Scientist: What surface does this binder cover on its target, the Transposon Ty3-I Gag-Pol polyprotein from Nephila pilipes?

Colleague: It spans a strand, nearby loops and a helical face, mixing nonpolar side chains with arginines and exposed backbone. Two binder helices supply most of the contacts. The structures, and every gain, loss or tie we discuss, are computational estimates rather than measurements.

Scientist: The target sequence, possibly a single domain, is MAREQLKDSQLQDILAGSCPTSLVLQPLPVGQPPITLHCDVSMDRIRPFVPKMFRREIFNNLHALSHPGVRASLKMVAERYVWPSVRQDVVLWARTCLQCQRAKVSRHTRSEIGKSNRI

The starting binder is QPFSERRVRRLLRRQFREFAREFKRYVRRRRGGAGAREYSERQLQLLMIWAEAADISEEEVMRYLA

Taking the best design so far as the parent each time, what does E5S/Q15D do?

Colleague: In the binder's first helix, E5 rests on target L28 and P29, while Q15 lies against R45 and hydrogen-bonds to the I46 backbone. The pair is predicted to weaken binding greatly. The variant has no reliable placement, so its contacts offer no explanation.

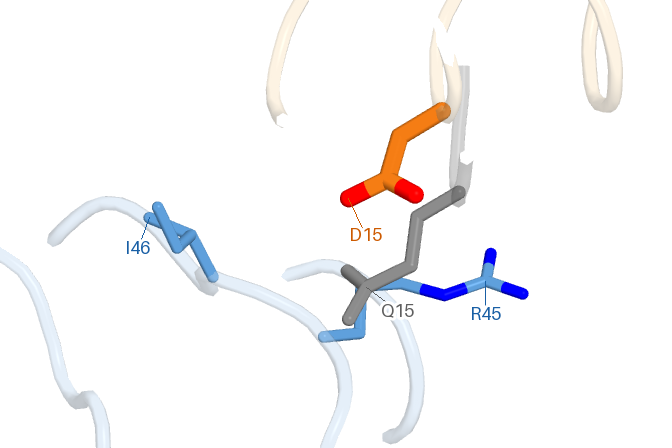
Q15D beside target R45 and I46, with the old side chain gray, the new one orange and target residues blue. Throughout, dashed lines are the polar contacts of just the one model drawn; the text counts only contacts that most of the models share.

Scientist: What about V8L, in the same helix?

Colleague: Valine touches target L28 and I46. Leucine is predicted to strengthen binding greatly, making this the parent. It keeps both contacts and adds target Q26, so its extra length probably fills the space between strand and loop better.

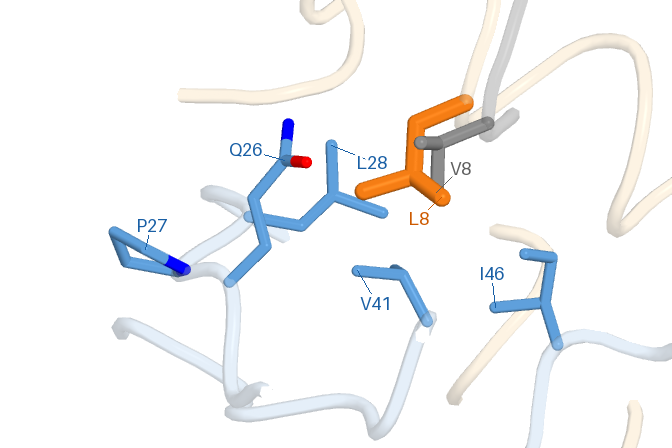
V8L among target Q26, P27, L28, V41 and I46.

Scientist: How does F3Y/L11R/A53N fare?

Colleague: F3, in the opening loop, contacts target Q26, V41 and I46. L11 also meets I46, and A53, in the second helix, meets P48. Together the edits are predicted to weaken binding. Y3 keeps the same partners, N53 moves to target M1 and L37, and R11 trades I46 for a hydrogen bond to the D44 backbone. Losing that nonpolar contact may be the cost.

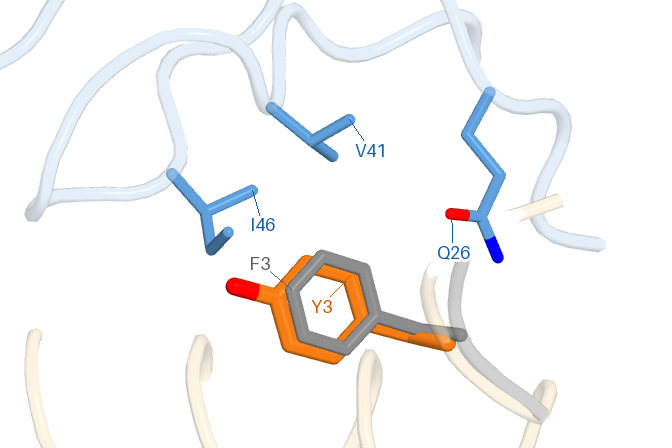
F3Y with target Q26, V41 and I46.

Scientist: And F3Y with different partners, as F3Y/L46T/I49M?

Colleague: In the second helix, L46 sits on target N61 and L62, and I49 on M1 and I58. This combination is predicted to strengthen binding, and all three edits carry forward. T46 adds target L65 and a hydrogen bond to the N61 backbone, while flexible M49 lies across F54, E57 and I58. A closer fit to that target helix seems likely, though neither edit is isolated.

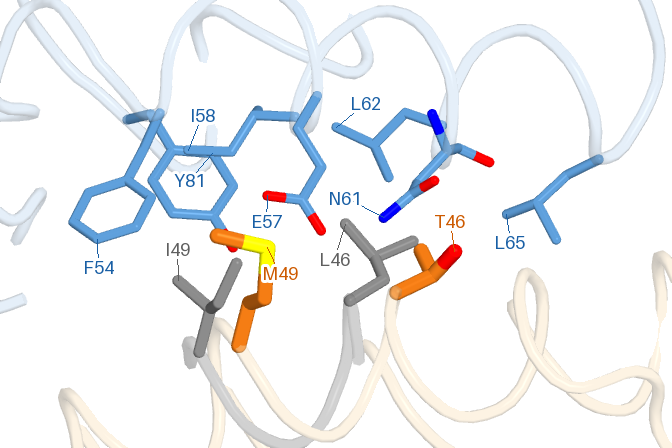
L46T and I49M near target F54, E57, I58, N61, L62, L65 and Y81.

Scientist: What happens with R42S?

Colleague: The binder's R42 lies along target N61 and A64. Shortening it is predicted to weaken binding. Serine makes a backbone hydrogen bond to N61 but loses the packing, and binder T46 rearranges its own contacts there. Arginine's long chain probably serves as a cover for this helix.

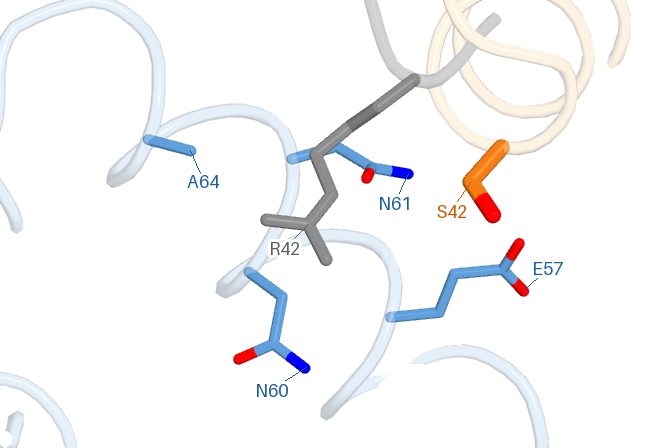
R42S beside target E57, N60, N61 and A64.

Scientist: Where does P2A/E22S/E52D land?

Colleague: P2 touches target V41, and E52 has no consistent partner. E22 forms a salt bridge with target R80 but also sits near the negative E79. Predicted binding is about unchanged, so the parent stays. A2 makes a backbone hydrogen bond to Q26, D52 bonds to the M1 backbone, and S22 only grazes R80. Losing an attraction and a repulsion together may roughly cancel.

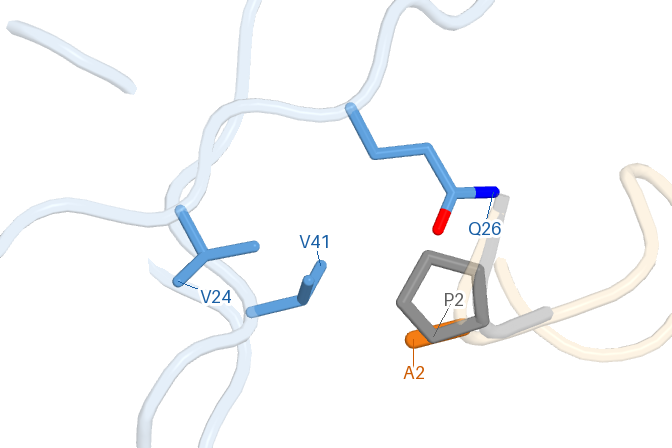
P2A near target V24, Q26 and V41.

Scientist: What does D55W do?

Colleague: D55, in the loop after the second helix, touches target V30 and hydrogen-bonds to the G31 backbone. Tryptophan is predicted to weaken binding. It lies against both residues without that bond, suggesting that extra bulk cannot replace the polar anchor.

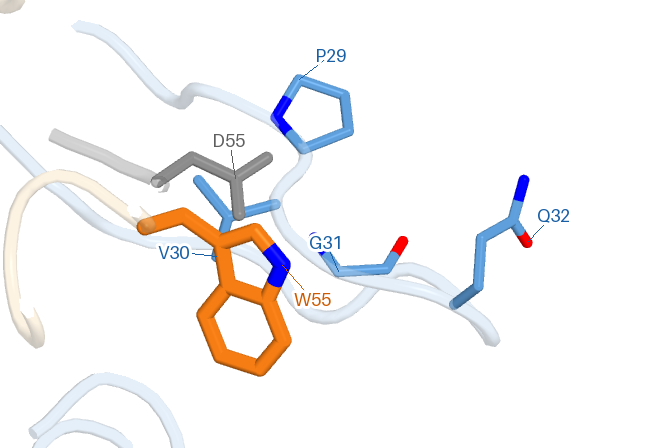
D55W next to target P29, V30, G31 and Q32.

Scientist: How about L11Q/E18I/A53L?

Colleague: L11 leans on target I46, E18 pairs with R45, and A53 touches P48. These edits are predicted to weaken binding sharply. L53 adds target L37 and Q11 still reaches I46, but I18 finds no lasting partner. The lost salt bridge and a more polar neighbor for I46 could both contribute.

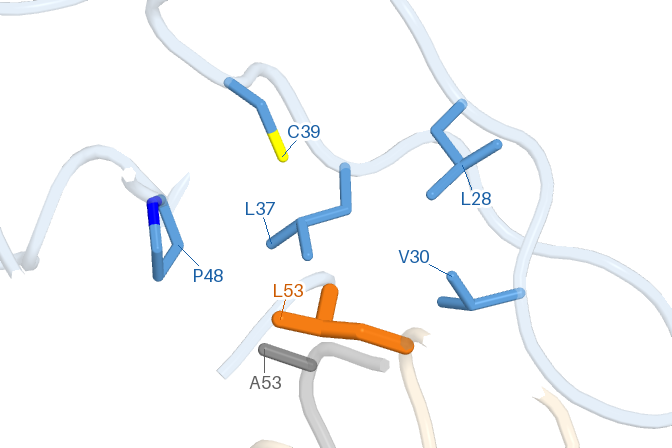
A53L among target L28, V30, L37, C39 and P48.

Scientist: And Q15N/F19L/F23N, along the first helix?

Colleague: Q15 contacts target R45 and I46, F19 covers L62 and R80, and F23 meets L65. The set is predicted to weaken binding substantially. N15 keeps the hydrogen bond to the I46 backbone but loses the packing, L19 merely brushes its neighbors, and N23 puts an amide against L65. Three smaller side chains probably leave this face poorly filled.

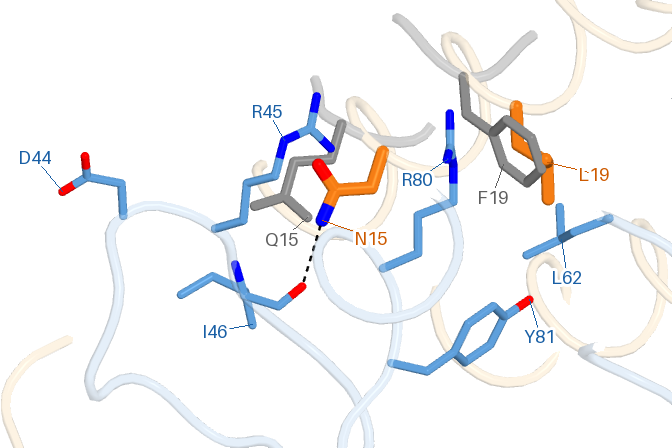
Q15N and F19L with target D44, R45, I46, L62, R80 and Y81.

Scientist: What comes of P2A/E5D?

Colleague: In this parent, P2 touches target V41 and E5 touches P29. The pair is predicted to leave binding much as it is, and is not kept. A2 again bonds to Q26 through its backbone, and D5 reaches L28 and P29. Both positions seem to tolerate these modest changes.

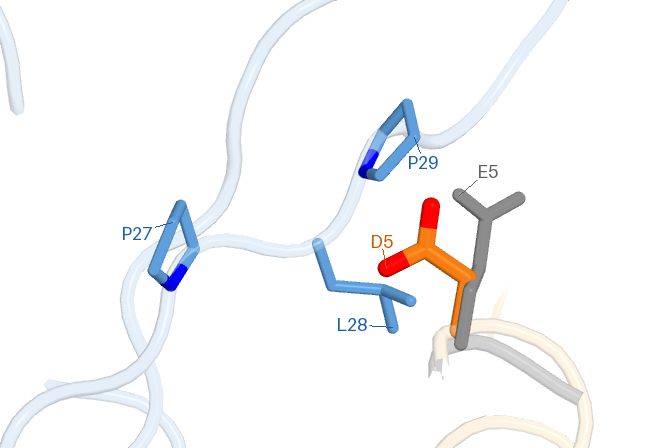
E5D beside target P27, L28 and P29.

Scientist: What about L8I/Q15E?

Colleague: L8 spans target Q26, L28 and I46, while Q15 engages R45 and I46. Although both swaps preserve size, they are predicted to weaken binding greatly. I8 loses I46, and binder W50 loses its hydrogen bonds with target R80 and Y81. E15 keeps glutamine's contacts but gains no salt bridge with R45. Isoleucine's earlier branching may fit poorly, though the new charge could also matter.

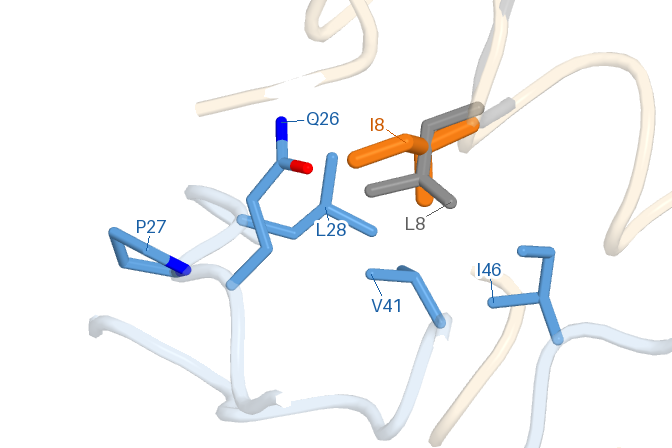
L8I among target Q26, P27, L28, V41 and I46.

Scientist: What does the reversal Y3F show?

Colleague: Y3 touches target V41 and I46 and makes a backbone hydrogen bond to Q26. Removing its hydroxyl is predicted to make little difference, so tyrosine stays. F3 keeps Q26 and V41, though not I46. This suggests the earlier three-edit gain comes mainly from binder positions 46 and 49.

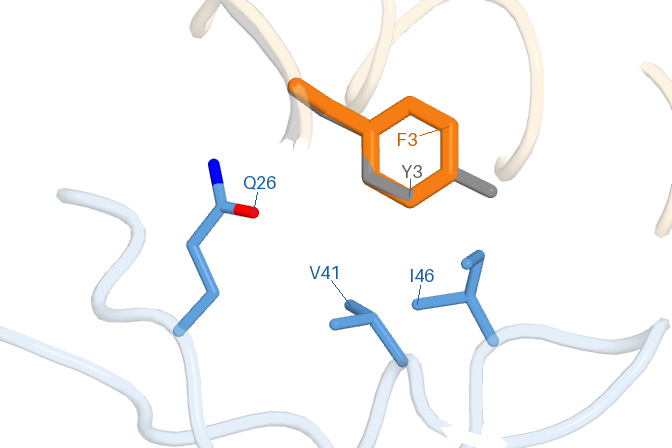
Y3F with target Q26, V41 and I46.

Scientist: How does S4Q/L11Y/Q15Y do?

Colleague: S4 only skims target Q26, whereas L11 and Q15 both press on I46. The variant is predicted to weaken binding severely, and its position on the target is too uncertain to read contacts. Two large rings might crowd that loop, but this is conjecture.

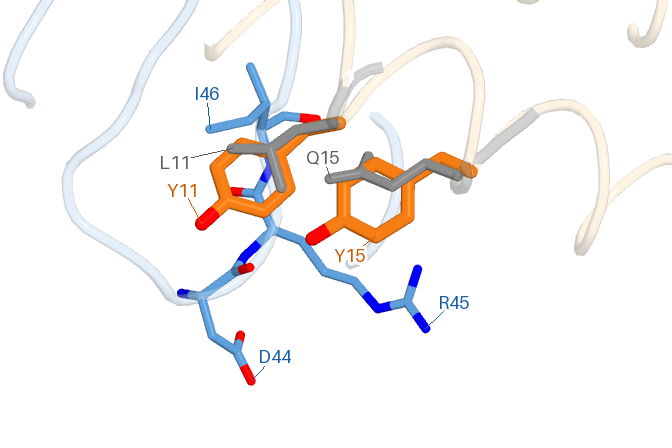
Q15Y and L11Y overlaid on the parent's pose, with target D44, R45 and I46.

Scientist: And L12Y/E22A?

Colleague: L12 is another neighbor of target I46, and E22 pairs with R80. A large weakening of binding is predicted. Y12 keeps I46, adds V30 and bonds to the P29 backbone, but the whole binder shifts and its first two residues lose contacts. A22 makes only glancing contact. Since a variant containing E22S is neutral, tyrosine's bulk is the likelier cause.

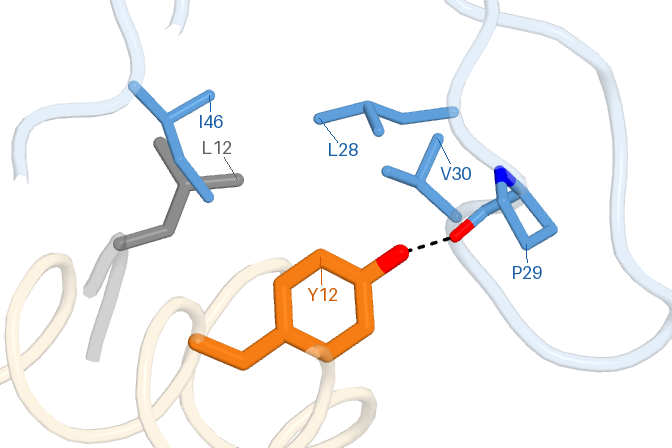
L12Y near target L28, P29, V30 and I46.

Scientist: What happens with Y26I/A53N?

Colleague: The binder's Y26, late in the first helix, touches target L65, S66 and M76, and A53 touches P48. The pair is predicted to strengthen binding and becomes the parent. I26 keeps only L65, while N53 holds P48 and adds L37. That added reach may help, but both earlier variants reaching L37 are predicted to bind more weakly, with other edits present. The contacts don't settle the cause.

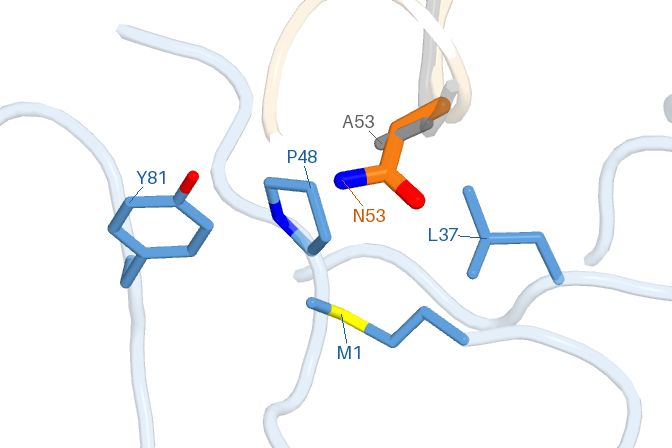
A53N among target M1, L37, P48 and Y81.

Scientist: What about P2L/Q43E?

Colleague: P2 rests on target V41, and Q43, in the second helix, hardly reaches L65. Binding is predicted to stay about level, so neither edit is kept. L2 retains V41 and adds a backbone hydrogen bond to Q26, while binder Q1 loses P27 and R30 loses its packing on S66. E43 remains peripheral. These small trades probably balance.

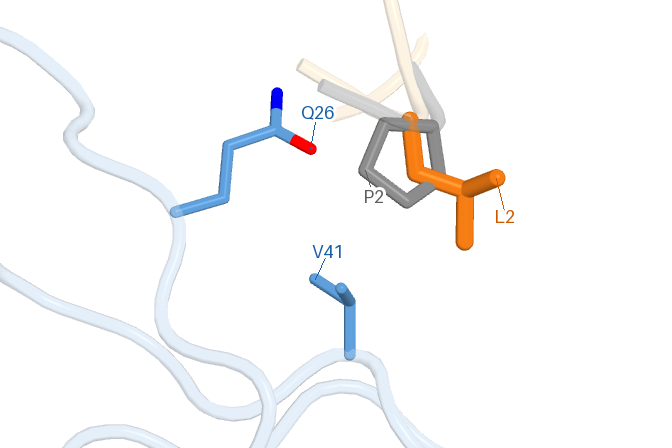
P2L beside target Q26 and V41.

Scientist: Which design is best overall?

Colleague: The one carrying F3Y/V8L/Y26I/L46T/I49M/A53N. It has a confidently modelled interface and is predicted to bind much more strongly than the start. Its sequence is QPYSERRLRRLLRRQFREFAREFKRIVRRRRGGAGAREYSERQLQTLMMWAENADISEEEVMRYLA

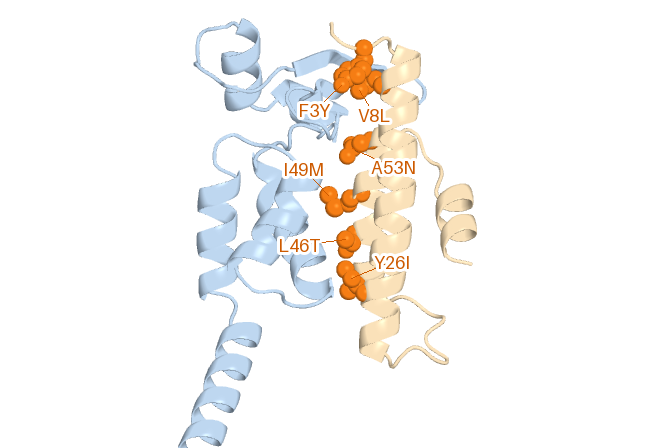
The whole final complex, target pale blue and binder pale orange, with side chains that differ from the start as orange spheres.

Scientist: So what does this target want from a binder?

Colleague: The predictions favor a snug fit around target I46. Leucine at binder position 8 has the clearest support, with leucines at 11 and 12, either aromatic ring at 3, and glutamine at 15 bonding to the backbone. Every variant altering 11, 12 or 15 is predicted to weaken binding, though always alongside other edits.

Further along, they favor keeping binder E18 opposite target R45, and phenylalanines at 19 and 23 over L62, R80 and L65. In the second helix they favor long R42 and the T46 and M49 combination against the target helix, with W50 remaining on R80 and Y81, although it is never varied. Binder I26 and N53 are supported as a pair, and D55 supplies a hydrogen bond to the target's G31 backbone.

Binder positions 2, 22, 43 and 52 look tolerant of the neutral swaps tried. The predictions argue against shortening R42 or putting tryptophan at 55, and, less directly, against shrinking the central phenylalanines or adding large rings or new charges around target I46.